Editing a nanobody against a DUF2147 domain-containing protein

The target, a DUF2147 domain-containing protein from Bacteroidota: MKILINLFGIGFILLFSHFYKTESSSVEGMWLTADKLSKIQIYEENGKYHGKIAWLKQPSVNGKPVLDTKNQDESLRNKPMLGLVLLKNFIAESKNTWRNGTIYDPRSGKTYDCILTLKNSNTLDVRGYIGKPIFGKSVTFTRE

The starting nanobody, numbered sequentially along its chain: EVQLVESGGGLVQAGGSLRLSCVASGITLENDILAWYRQPPGNERDWVATIKKDKTGYADSVKGRFTVSRDNAKNTLYLQMNSLEPEDTATYYCWDFDHKIWGQGTLVTVSS

The two are predicted to dock like this:
């Protein structure tokens, strides 16, 4: 009786499914910022991609949560940094590039236009710019 | 101490010209991405112009009328504003993208 062929075939399919399970070009997931002080959860909603601060290395100072105190809108300065949506409204342009979105930098209170480029499954180039992409700078996020 | 100081604002009649300056101290502007923004009364800050080395870009509303430039020897960013319209009335700010610092602003008022 050739039970081994059927069990090996099933096991082989499951092993290949495990290896092919991850969409290495997908931007969604948990990303460590270049300074290693925060993790950004990138997610899709209604055909657009966003990113929120899901983790902070130091979420509290003197027993108080860290707030968005540099926001140019005074009414928003009491909002917690944890859970802040800082990547907004990206649209997939290709399997490795998302455009037309913005990045908010809570350290300066400034919002920039932004391009996300997946360099490989674990490395994301985040380019913030003013006006046109040539007027910008890039930092690297790494997948967790 | 690092700062950017804008000057050259004032009252000007429609159709007139004005040149704004942004002088840096404590940093060198030469290779930085530098921008002008403006904040009309009761509104948000709007992008006006950006310069990086010899490359420039402008908002559509000012293209052809405004020119951004930099004098590296004087560590100064300029905005030449020609054919001014009342809608150009705003507080103008310079921004250094690399050092993440704003100037204090200079008020431009364009009268009819």

Every structure and outcome here is computed, and none is measured.

1. Where does T50→F + G57→D land relative to the starting design? Far below it, by prediction. Originally the binder's T50, in CDR2, rests against target F135, which G57 only grazes. The variant cannot be placed reliably, so crowding by the larger side chains is only a guess. The start remains the working design.

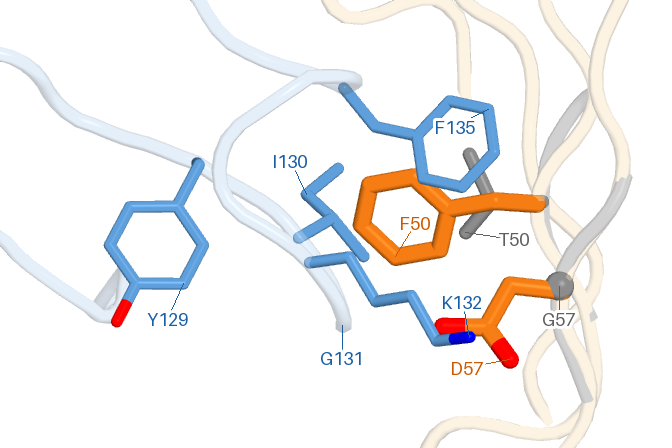
T50→F + G57→D overlaid on the earlier pose near target I130 and F135, with old side chains gray, new ones orange and target residues blue. In every panel, a dashed line is a polar contact in that particular model; the text counts only contacts that most of the models share.

2. Does T50→K + W95→Y strengthen the binder's hold? No, predicted binding gets much weaker. The binder's W95, in CDR3, lies against target S108, K110 and Y112, and the variant's contacts are uncertain. A smaller ring could cost packing, or a charge could sit badly beside target F135.

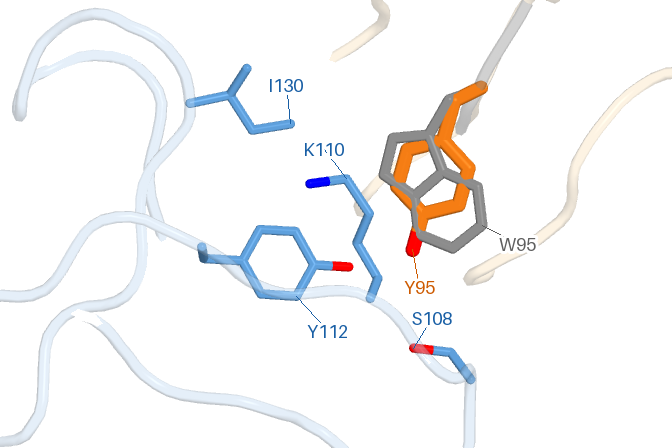
W95→Y overlaid on the earlier pose, beside target S108, K110 and Y112.

3. Would swapping the working design for K52→S + G57→F improve our hit? No, it is a large predicted setback. The binder's K52 leans on target F135, probably through its hydrocarbon stem. Serine may be too short to do so, and phenylalanine too bulky at 57, but no dependable arrangement emerges to tell us.

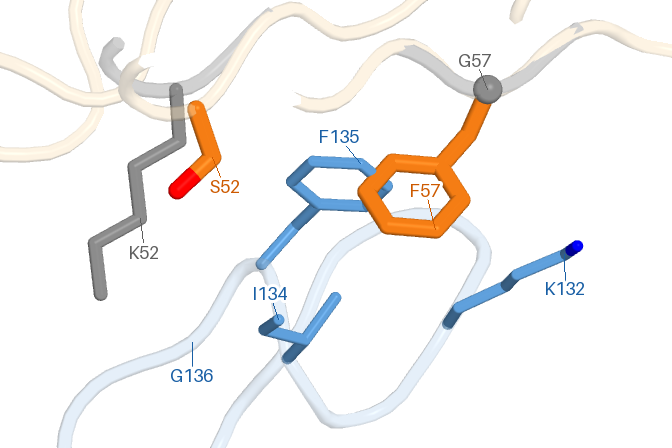
K52→S + G57→F overlaid on the earlier pose, near target I134 and F135.

4. Where does I33→V + D98→G land? Far below the working design in the prediction, with no clear placement. The binder's I33, in CDR1, covers target F135 and G136, while its D98, in CDR3, forms a salt bridge with target K137. Trimming the first or removing the second's charge could each be responsible.

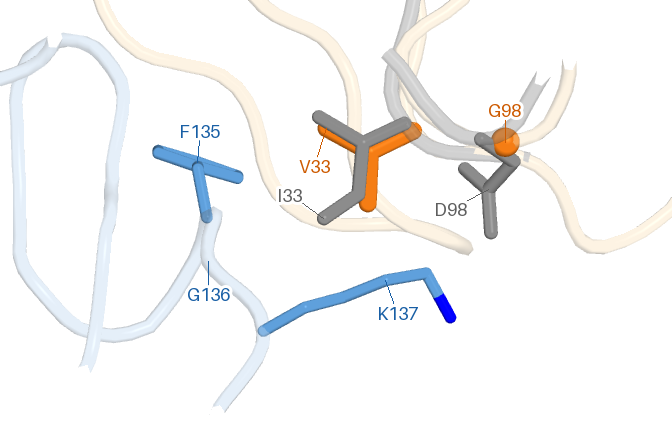
I33→V + D98→G overlaid on the earlier pose, by target F135, G136 and K137.

5. Does T56→S + F97→V tighten the hold? No, modelled binding weakens, and the pose becomes uncertain. The binder's T56 only brushes target F135, whereas its F97, in CDR3, nestles against target Y112, I130, G136 and K137. Losing the ring is the likelier cause, though this step cannot separate the edits.

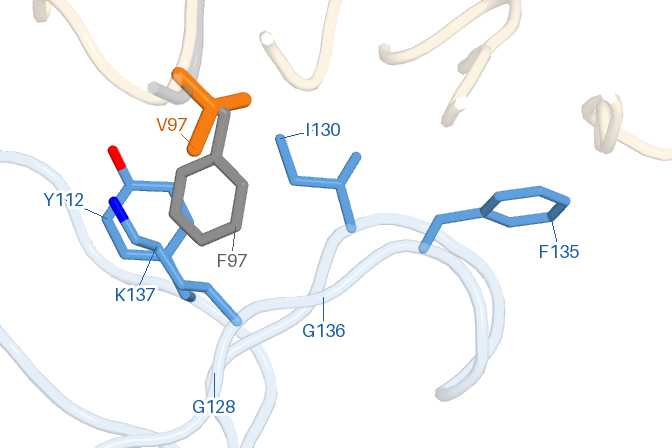
F97→V among target Y112, I130, G136 and K137.

6. Would switching to I51→H + K100→L improve our hit? Yes, it is a large predicted improvement, and it becomes the working design. In CDR3, the binder gives up K100's salt bridge to target D105 for a leucine that skims D105 and Y112. In CDR2, H51 grazes target F135, where I51 has no steady contact. The binder's T50 also gains a hydrogen bond to the backbone of target I130, while its D98 stops packing against target K137. Perhaps the binder settles in differently, but neither edit can take the credit alone.

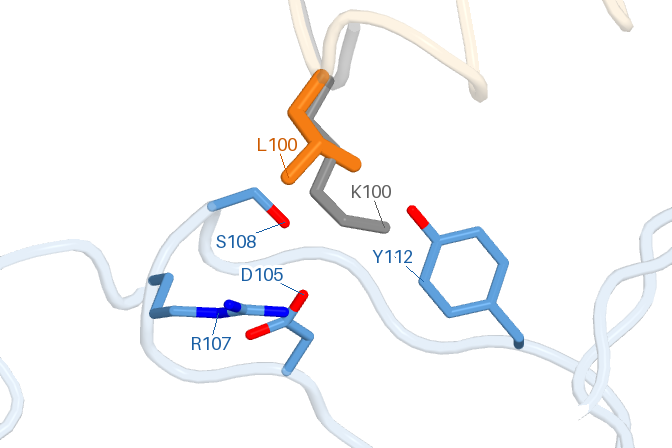
K100→L near target D105, R107, S108 and Y112.

7. Where does K52→L + L100→Y stand against the working design? Far below it, as computed. The binder's L52 meets target F135 just as lysine does, and Y100 adds faint contacts with target S108 and K137 to leucine's with D105 and Y112. These contacts do not explain the drop.

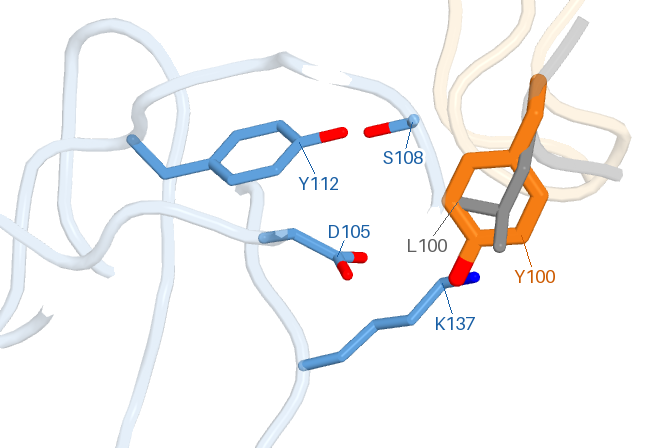
L100→Y near target D105, S108, Y112 and K137.

8. Does F97→V alone strengthen the hold? No, predicted binding gets far weaker, and the binder has no reliable placement. In the working design, F97 touches target Y112, G128, I130, G136 and K137, and its backbone hydrogen-bonds to K137. A short, branched valine presumably cannot span that surface, and it has no polar group to compensate.

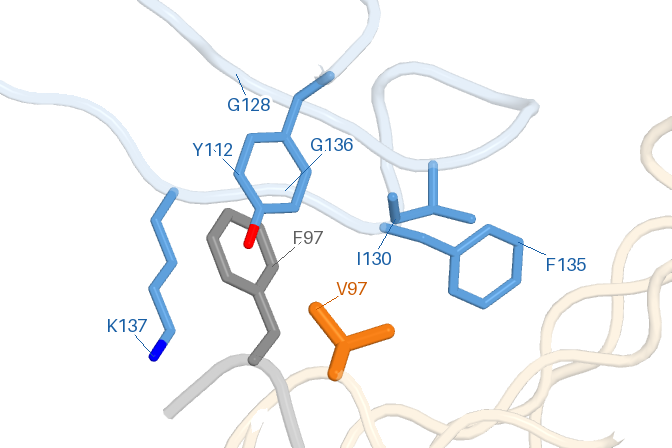
F97→V beside target Y112, G128, I130 and K137.

9. Would adopting F97→Y improve our hit? Yes, it is a predicted improvement, and we carry it forward. The binder's ring keeps the same neighbours, and a hydrogen bond to the backbone of target G128 appears as the one to K137 goes. The added hydroxyl plausibly anchors a ring that already fits.

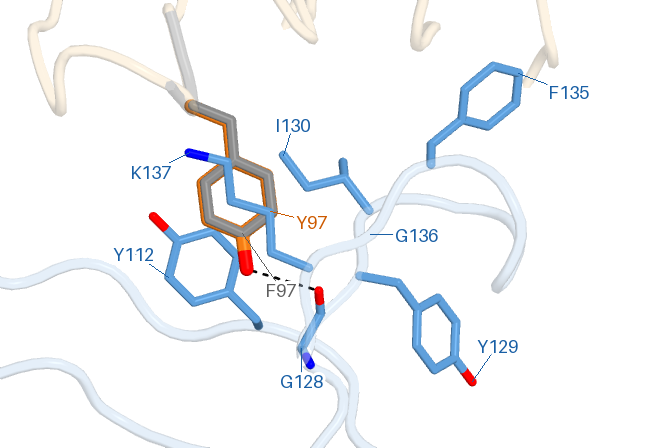
F97→Y with target Y112, G128, I130 and K137.

10. Where does I33→V + K55→R land? Far below the working design, by prediction. The binder's I33 now lies along target F135, G136 and K137, and its K55, in CDR2, against target I134 and F135. Both edits are conservative, yet the pose turns doubtful. Valine may leave a gap, or arginine's broad tip may suit this nonpolar patch poorly.

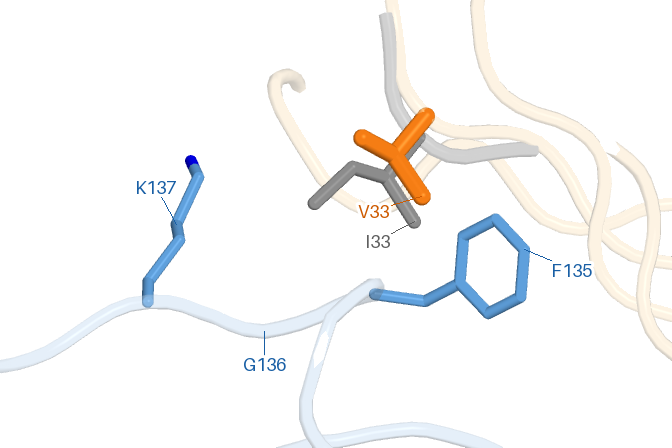
I33→V overlaid on the earlier pose, along target F135, G136 and K137.

11. Does Y97→L + D98→G firm up the hold? No, expected binding is much weaker, with no trustworthy pose. Leucine lacks the binder's aromatic ring at 97 and the hydroxyl that can reach target G128. Its D98 only brushes target K137 by now, but a glycine there might also loosen CDR3.

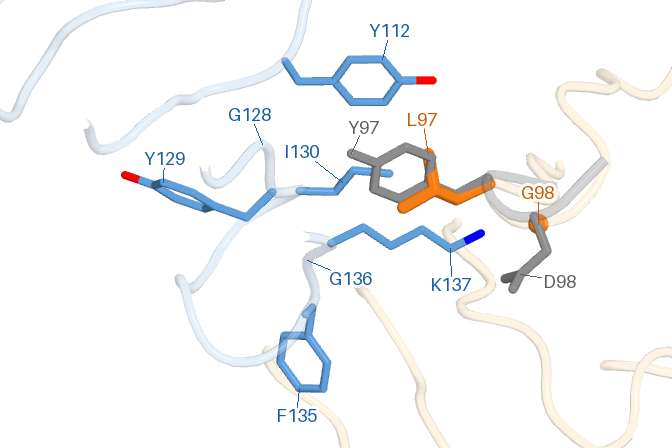
Y97→L + D98→G near target Y112, G128 and K137.

12. Would trading the working design for T56→H improve our hit? No, it is a predicted setback. Threonine and histidine at this CDR2 position both just graze target F135, so the contacts leave the loss unexplained.

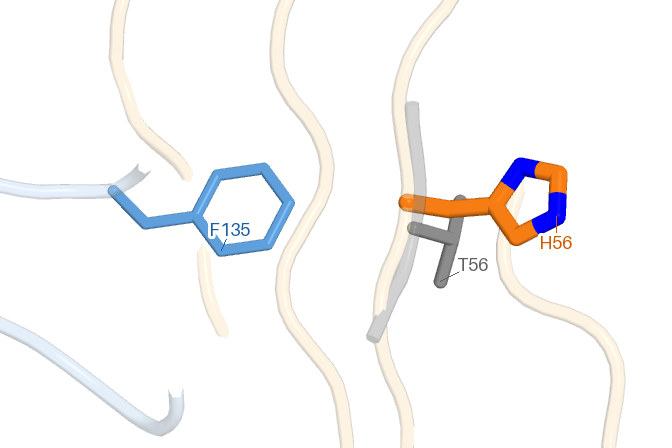
T56→H beside target F135.

13. Where does T56→N + L100→K fall? Far below the working design, as modelled, and its placement is unsure. The binder's T56 lightly touches target F135, and its L100 skims target D105, R107, S108 and Y112. Lysine could pair with D105 again, but it would also bring positive charge near R107. That may hurt, though the edit at 56 could too.

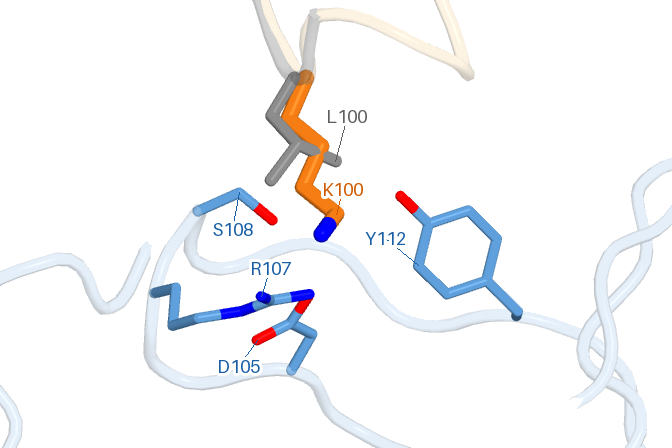
L100→K overlaid on the earlier pose, near target D105 and R107.

14. Does L100→Y alone strengthen the hold? No, predicted binding gets far weaker. The binder's Y100 trades leucine's light contacts for a hydrogen bond to target K137, and the backbone of its Y97 gains one to the same residue. Extra hydrogen bonds evidently guarantee nothing. The ring may be too bulky here, which would also fit step 7.

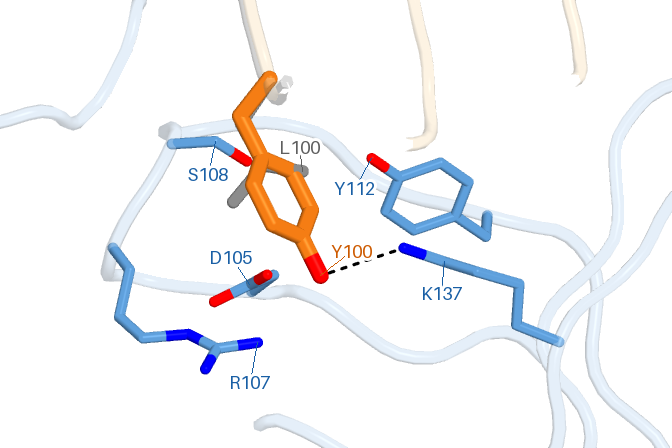
L100→Y among target D105, S108, Y112 and K137.

15. Would moving to Y97→D + L100→M improve our hit? Yes, the prediction improves, and both edits enter the working design. The binder's D97 loses target G128 and G136 but stays against Y112 and I130, hydrogen-bonds to Y112 and forms a salt bridge with K137. Its M100 settles onto target S108, which leucine only brushes. Elsewhere, binder W47 gains contact with target K132, and binder A35 parts from target I130. Polar pairing may make up for the ring, or methionine may carry the gain.

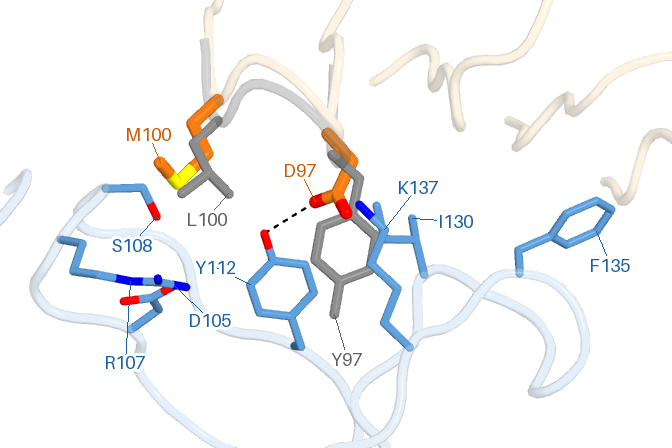
Y97→D + L100→M with target S108, Y112, I130 and K137.

16. Where does D97→W land relative to the working design? Above it, by prediction, so it is kept. The binder's W97 gives up the salt bridge but still hydrogen-bonds to target Y112, and it spreads across Y112, G128, Y129, I130, G136 and K137. Binder A35 returns to target I130, and W47 leaves target K132. The indole probably suits this spot by combining a broad face with a hydrogen-bond donor.

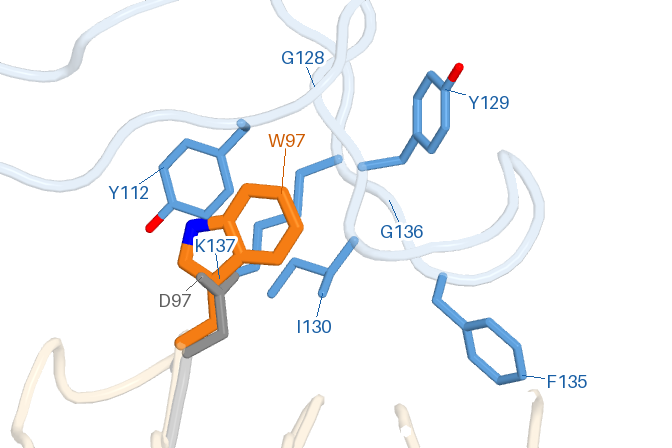
D97→W among target Y112, G128, Y129, I130 and K137.

17. Does M100→I strengthen the hold? No, computed binding weakens, and methionine stays. Both binder residues rest on target S108, so the contacts give no clear reason. Isoleucine's branch near the backbone may adapt less well than a flexible, unbranched chain.

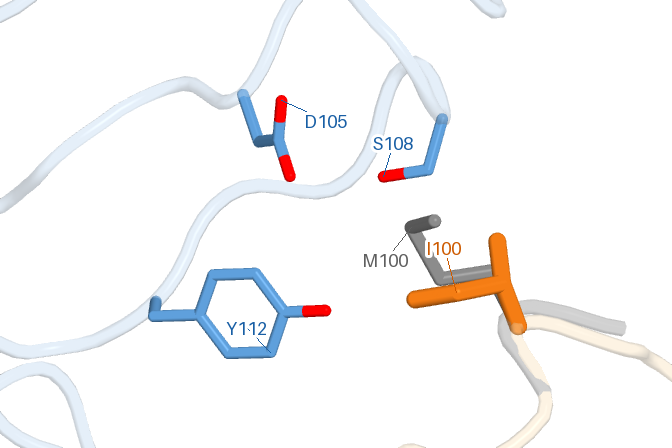
M100→I near target D105, S108 and Y112.

The best design overall comes from step 16. It differs from the start by I51→H + F97→W + K100→M and is predicted to bind far better, with a confidently modelled interface.

Its sequence: EVQLVESGGGLVQAGGSLRLSCVASGITLENDILAWYRQPPGNERDWVATHKKDKTGYADSVKGRFTVSRDNAKNTLYLQMNSLEPEDTATYYCWDWDHMIWGQGTLVTVSS

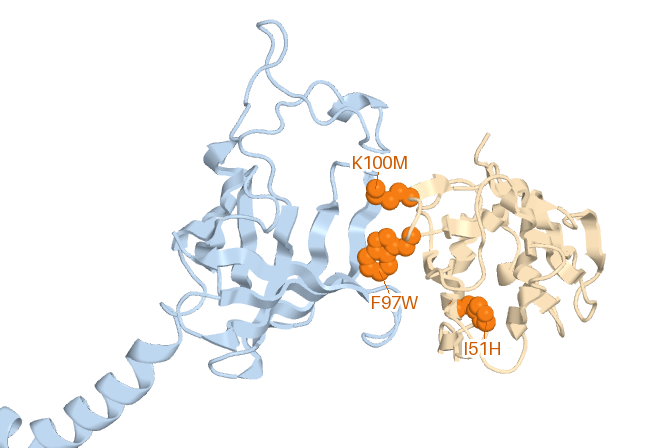
The whole final complex, with the target pale blue, the binder pale orange and side chains that differ from the start as orange spheres.

So what does this target want from a binder? The predictions favor a large aromatic that can hydrogen-bond at binder position 97, best of all tryptophan, lying among target Y112, G128 to I130, G136 and K137. Aspartate also serves there alongside M100, whereas variants with valine or leucine fare poorly. At binder position 100 they favor methionine against target S108. Leucine is workable, tyrosine and isoleucine are best avoided, and lysine's salt bridge is dispensable. The binder's H51 accompanies a large gain but is never tested alone.

Around these, the favored binder keeps I33 on target G136 and K137, K52 and K55 on target F135, a small T50 bonded to the backbone of target I130, and D98 paired with target K137. Its Y37, W95 and W102 gather around target K110, and its A35 and W47 meet target I130. The predictions discourage histidine at binder position 56. On the weaker evidence of paired edits, they also discourage adding bulk or charge at 50 and 57, shrinking 33 or 95, replacing the lysines at 52 and 55, and putting glycine at 98.